# Nanobody design against a mycobacterial alkylmercury lyase

Target, alkylmercury lyase from Mycobacteriaceae (possibly a single domain): MRVEILSSSDCPNAAAAHELLVDCLAVLGIDTAIVERVGPFPSPSVLIDGTDVMCPDQPPTGDFCRLDLPTRELIFAALRRAVAAES

Starting nanobody (VHH): QVKLEESGGGSVQAGGSLRLSCAASGHIPKAARMGWFRQVPGKEREGVARIHTIFGIPWYADSVRDRFTISQDNAKNTVYLQMNSLKLEDTAIYYCTLRYVDYTSGRRTIRVWGQGTQVTVSS

Structure prediction before any mutation:
Amino acid sequence: MRVEILSSSDCPNAAAAHELLVDCLAVLGIDTAIVERVGPFPSPSVLIDGTDVMCPDQPPTGDFCRLDLPTRELIFAALRRAVAAES
Amino acid sequence: QVKLEESGGGSVQAGGSLRLSCAASGHIPKAARMGWFRQVPGKEREGVARIHTIFGIPWYADSVRDRFTISQDNAKNTVYLQMNSLKLEDTAIYYCTLRYVDYTSGRRTIRVWGQGTQVTVSS
Repeated sequence: MRVEILSSSDCPNAAAAHELLVDCLAVLGIDTAIVERVGPFPSPSVLIDGTDVMCPDQPPTGDFCRLDLPTRELIFAALRRAVAAES
Repeated sequence: QVKLEESGGGSVQAGGSLRLSCAASGHIPKAARMGWFRQVPGKEREGVARIHTIFGIPWYADSVRDRFTISQDNAKNTVYLQMNSLKLEDTAIYYCTLRYVDYTSGRRTIRVWGQGTQVTVSS
């Protein structure tokens, strides 16, 4: 599986999203490294296998700050799907 | 620190069934992948089945899909492999295995093996 966090330098919530993602991976015993990407993205965006856990129907496009974070439940659900897709 | 004890191996006629058990003891990780590999002498070990201990999601090798079922009893830290419709080619040493991430020494993946149990399928 591929685990990514997308951020912009001027947005306030990237560190909190990163910390939540690290905790979720640790609790689930998932050894995948987090790929950090900084650029003109909706910030923060947590992607599991290229899919935004908060907006799974849309690619992460645009350059704006998110005021909300993905919940633990959304991250767990995305990680559960990624584990199920591994062969 | 974690130890695996297999049981339930033996001899059975083709078309028969066996149930393997693997009990984990010692310092058991909260999240792991537990399951079985098998080895025919002179060949490499091959994965048979595994389960994610938190999500309960199983995986099966194509050669055993629909015949083998993996399950877990988290209260006993035990996984089970129900082997049905056994074939001659299922004859092997079956090794229980547990894979987890050790965060005390960085993010290191650790794999633990049982001693193995013989399964023999005869015609």

The site spans two helical stretches of the target, around Leu28 and from Leu79 to Glu86, plus the loop from Gly29 to Asp31. Initially, the nanobody's CDR1 meets Leu28 and Glu86, CDR2 covers Leu28 and the second helix, and CDR3 lies along the loop. Numbering is sequential along each chain, not by an antibody scheme.

All structures and binding effects described here come from computation, not experiment.

## Round 1

Mutating the binder's isoleucine 57 to methionine, in CDR2, is predicted to be harmful. Ile57 packs against target Arg80, Val83 and Ala84, whereas the mutant has no reliable pose. Both side chains are hydrophobic, so isoleucine's compact, branched shape may matter.

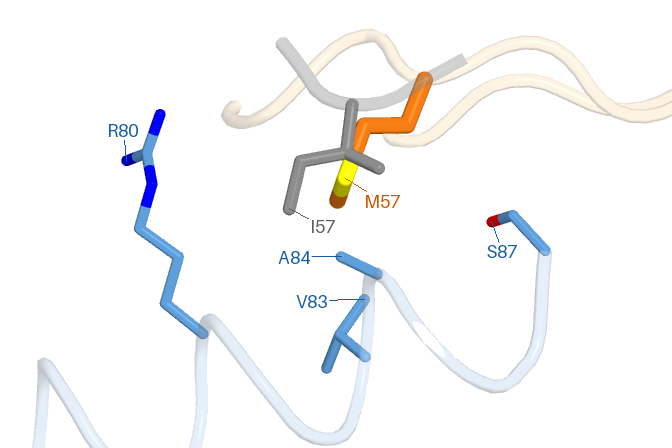
Isoleucine 57 (old side chain, gray) to methionine (new, orange), with target Arg80, Val83, Ala84 and Ser87 in blue. Here and below, any dashes link polar atoms that lie close in one sampled model; the text goes by what most predictions agree on, which may be fewer bonds.

## Round 2

Arginine 33 to tyrosine, in CDR1, outperforms the starting design in silico and is carried forward. A salt bridge to target Glu86 gives way to glancing contacts with Gly29, Ile30, Val83 and Glu86. Binder Arg99 also loses its salt bridge to target Asp31. These contacts do not explain the gain.

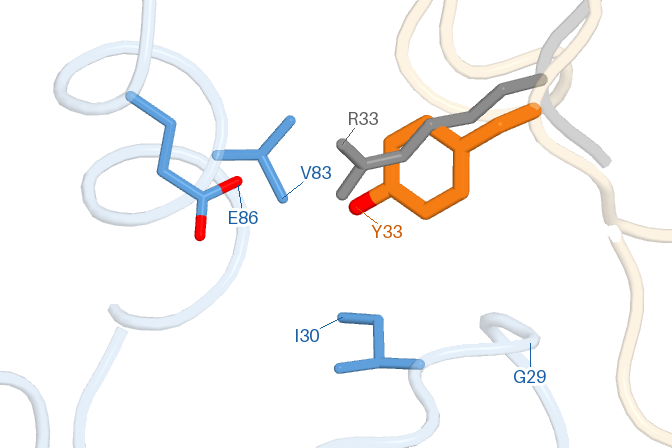
Arginine 33 to tyrosine, with target Gly29, Ile30, Val83 and Glu86.

## Round 3

Tyrosine 103 to isoleucine and arginine 107 to asparagine, both in CDR3, are together predicted to stabilize the complex and are kept. Ile103 reaches target Val27 as well as Ala26. Asn107 only grazes target Val22 and Ala26, where arginine hydrogen-bonded to the Ile30 backbone and lay against Asp31. Binder Val101 gains packing with target Ala26, and binder Thr109 with Asp31. Either mutation could contribute.

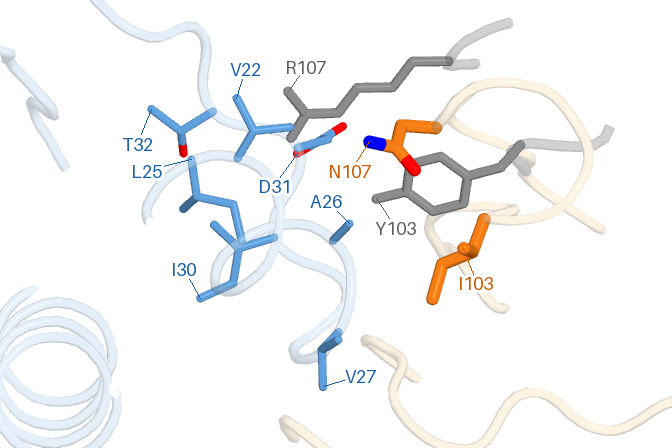
Tyrosine 103 to isoleucine and arginine 107 to asparagine, with target residues including Val22, Ala26, Val27 and Asp31.

## Round 4

Reverting isoleucine 103 to tyrosine underperforms the best design so far in silico. Packing against target Ala26 and Val27 shrinks to a faint touch on Ala26. This isolates a benefit of Ile103, whose aliphatic side chain probably fits these small nonpolar residues better.

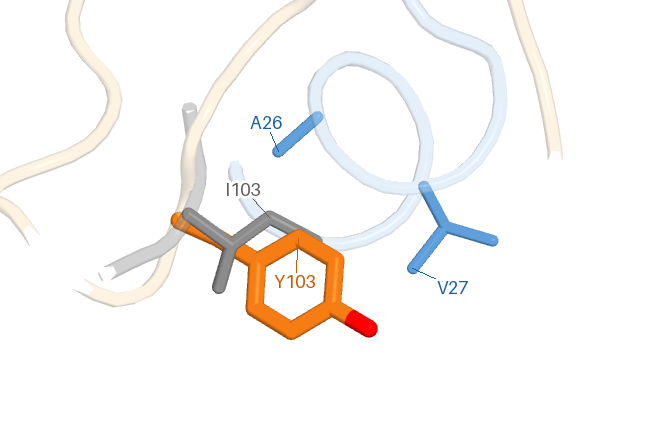
Isoleucine 103 to tyrosine, with target Ala26 and Val27.

## Round 5

Isoleucine 57 to aspartate is predicted to be strongly deleterious. The model no longer places the nanobody with confidence. A carboxylate is probably costly to bury against target Val83 and Ala84, even with Arg80 nearby.

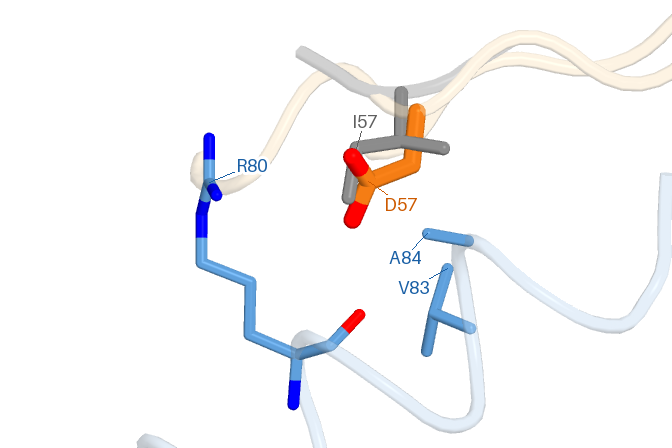
Isoleucine 57 to aspartate, overlaid on the earlier pose, with target Arg80, Val83 and Ala84.

## Round 6

In CDR3, arginine 99 to asparagine is predicted to destabilize the complex. Arg99, which in the current model again forms a salt bridge with target Asp31, is replaced by a residue that scarcely reaches it. Lost length and charge are plausible causes.

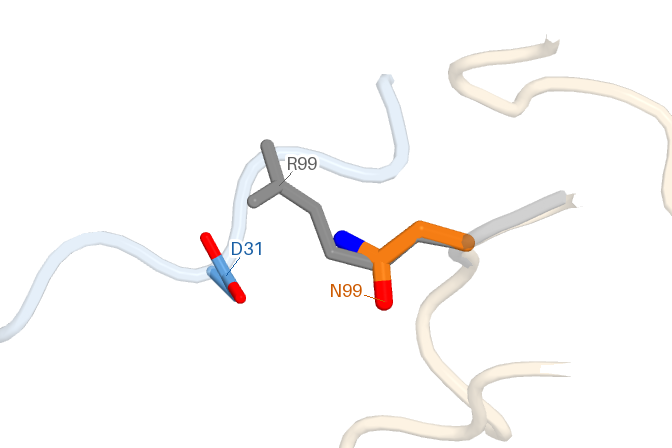
Arginine 99 to asparagine, with target Asp31.

## Round 7

With tyrosine 33 to lysine, the design underperforms by a wide margin in silico. Tyrosine's light contacts with target Met1, Gly29, Ile30, Val83 and Glu86 give way to an uncertain pose. Since arginine also trails tyrosine, this partly nonpolar spot may prefer a ring to a positive charge.

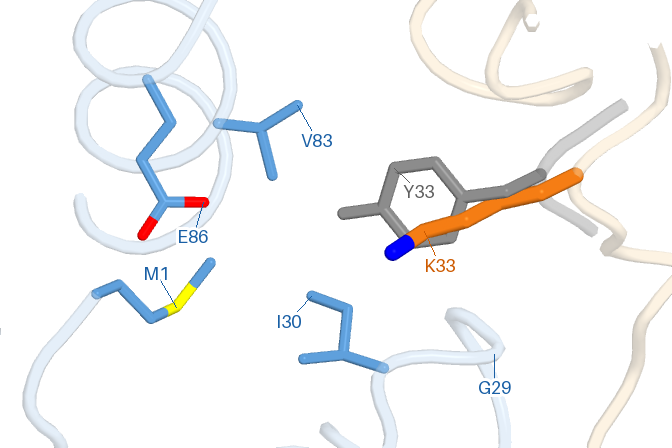
Tyrosine 33 to lysine, with target Met1, Gly29, Ile30, Val83 and Glu86.

## Round 8

Tyrosine 33 to isoleucine, paired with threonine 109 to glutamine in CDR3, is predicted to be very harmful. The pair removes the lightly contacting ring and the threonine that hydrogen-bonds to target Asp31. No dependable pose emerges, and the two effects cannot be separated.

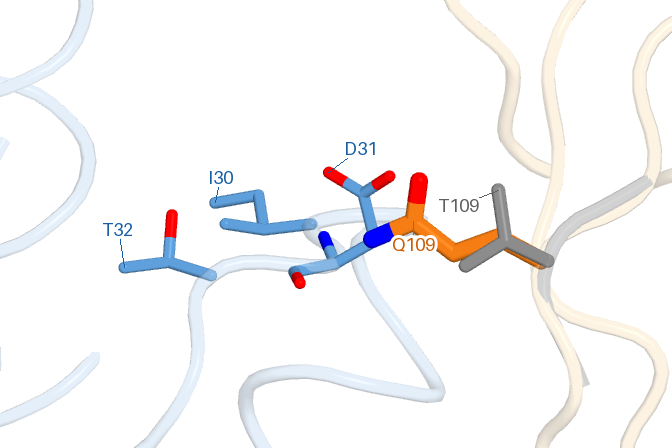
Threonine 109 to glutamine, overlaid on the earlier pose, with target Ile30, Asp31 and Thr32.

## Round 9

Isoleucine 54 to phenylalanine, in CDR2, is predicted to be beneficial and joins the best design so far. Isoleucine by now only brushes target Leu28, while phenylalanine packs against both Leu28 and Phe76. The larger ring appears to cover hydrophobic surface that isoleucine leaves unused.

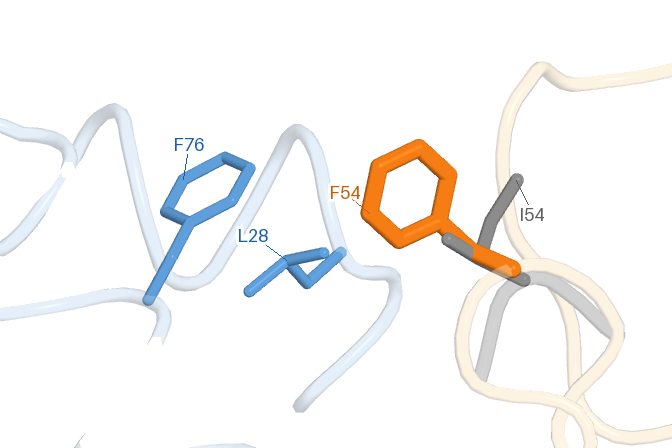
Isoleucine 54 to phenylalanine, with target Leu28 and Phe76.

## Round 10

Threonine 109 to proline is predicted to be neutral and is not adopted. Proline still rests against target Asp31 but lacks threonine's hydrogen bond, suggesting that this bond contributes little.

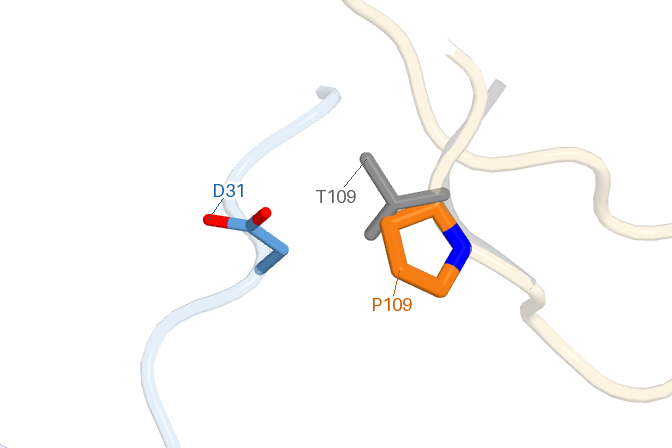
Threonine 109 to proline, with target Asp31.

## Round 11

Alanine 31 to tryptophan, in the binder's CDR1, is predicted to destabilize the complex severely. Alanine contacts target Leu28, and tryptophan adds Val27 and Phe76, but binder Ile103 loses its packing with Val27. The bulky ring may crowd the interface and displace a better contact.

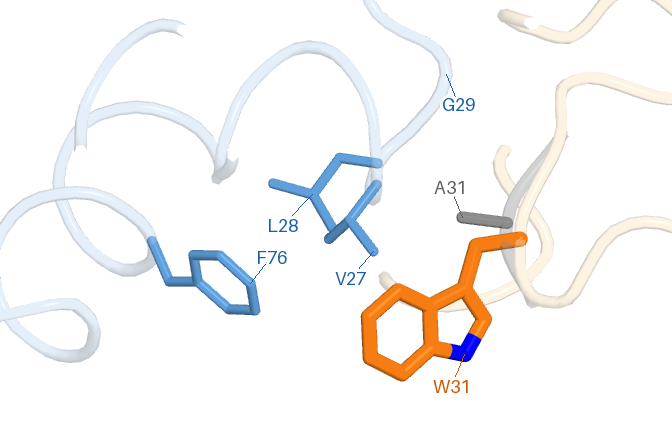
Alanine 31 to tryptophan, with target Val27, Leu28, Gly29 and Phe76.

## Round 12

Combining phenylalanine 55 to asparagine in CDR2 with valine 101 to serine in CDR3 is predicted to be highly deleterious. Phe55 packs against target Leu28, Leu79, Arg80 and Val83, and Val101 against Ala26, Gly29 and Asp31. The mutant has no trustworthy pose. Lost hydrophobic packing is a likely cause, though neither mutation is tested alone.

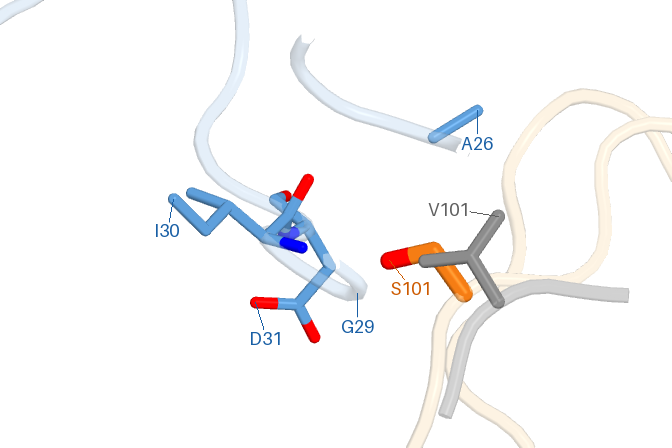
Valine 101 to serine, overlaid on the earlier pose, with target Ala26, Gly29, Ile30 and Asp31.

## Round 13

Lysine 30 to arginine, in CDR1, is predicted to be harmless but no improvement, so lysine stays. Lysine lies against target Val27, while arginine makes no consistent contact. That interaction seems dispensable.

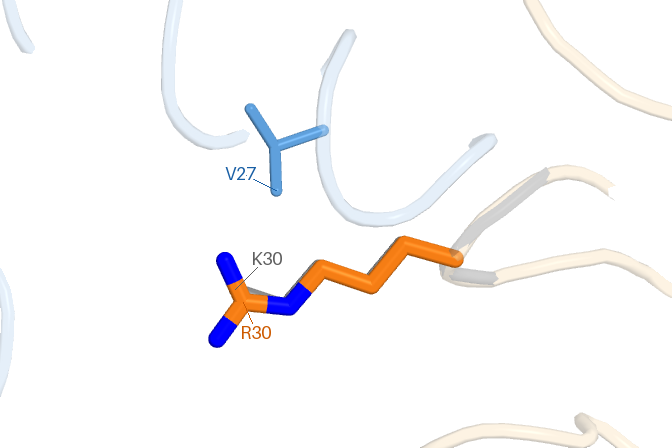
Lysine 30 to arginine, with target Val27.

## Round 14

Histidine 52 to asparagine in CDR2, together with isoleucine 103 to tyrosine, greatly underperforms in silico. Asn52 preserves the hydrogen bond to the backbone of target Leu28, while Tyr103 again loses Val27 and hardly meets Ala26. Binder Tyr33 gains packing with target Gly29, and binder Arg99 regains its intermittent salt bridge to Asp31, without rescuing the design. Round 4 implicates Tyr103, but Asn52 may add to the loss.

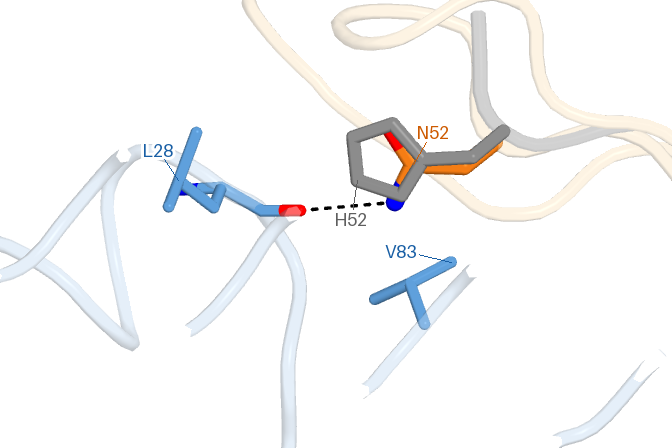
Histidine 52 to asparagine, with target Leu28 and Val83.

## Round 15

Isoleucine 57 to asparagine is predicted to be strongly harmful. Asparagine keeps contact with target Val83 and Ala84 but loses Arg80, while binder His52 gains packing with Val83. Even an uncharged polar group seems poorly suited to this patch.

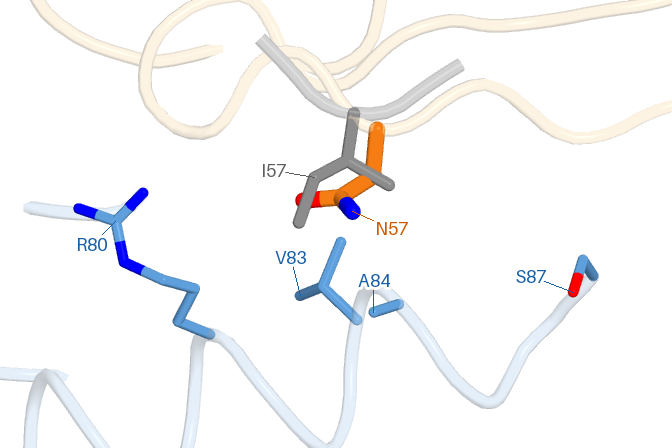
Isoleucine 57 to asparagine, with target Arg80, Val83, Ala84 and Ser87.

## Round 16

Valine 101 to threonine is predicted to be neutral, and valine is retained. The similarly shaped threonine keeps contact with target Ala26 but not Gly29 or Asp31, so those lost contacts may matter little.

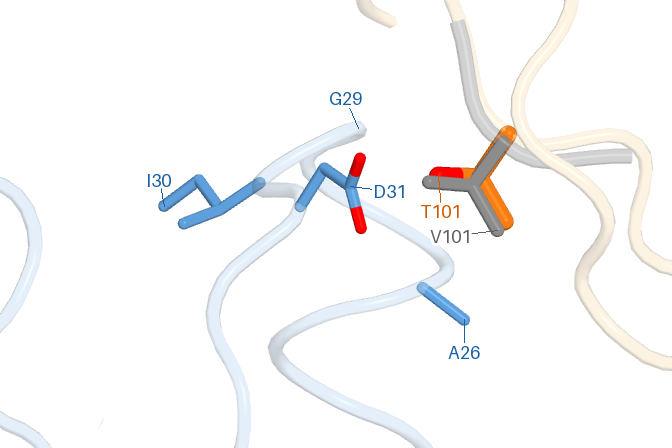
Valine 101 to threonine, with target Ala26, Gly29, Ile30 and Asp31.

## Final design

The best design overall comes from round 9: QVKLEESGGGSVQAGGSLRLSCAASGHIPKAAYMGWFRQVPGKEREGVARIHTFFGIPWYADSVRDRFTISQDNAKNTVYLQMNSLKLEDTAIYYCTLRYVDITSGNRTIRVWGQGTQVTVSS

It carries arginine 33 to tyrosine, isoleucine 54 to phenylalanine, tyrosine 103 to isoleucine and arginine 107 to asparagine. It far outperforms the start in silico, and its interface is modelled with confidence.

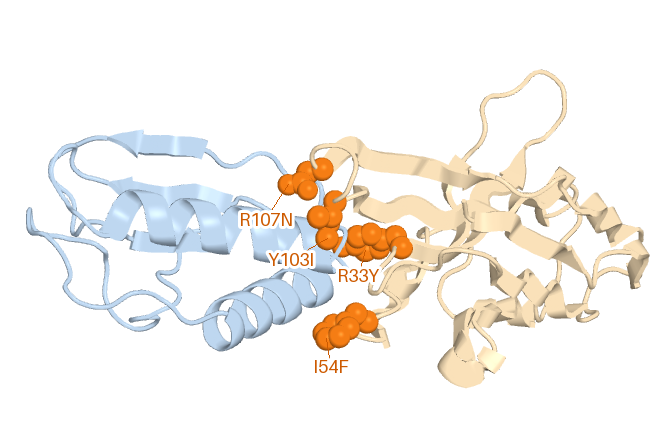
The final complex, with the target pale blue, the binder pale orange and the mutated side chains as orange spheres.

## What the target wants

The predictions favor well-fitted hydrophobic packing on both target helices. In the binder, Phe54 covers target Leu28 and Phe76, Phe55 spans Leu28 to Val83, and branched Ile57 sits on Arg80, Val83 and Ala84. Aliphatic Ile103 suits target Ala26 and Val27, with valine or threonine beside it at binder position 101.

Elsewhere in the binder, they favor tyrosine at 33, a small residue at 31, and arginine at 99 near target Asp31. His52 supplies a hydrogen bond to the target's Leu28 backbone. Position 30 tolerates arginine and 109 tolerates proline, while Asn107's own contribution is unresolved.

They disfavor methionine or polar residues at 57, positive charge at 33, tryptophan at 31, asparagine at 99, tyrosine at 103, and making 55 and 101 polar together.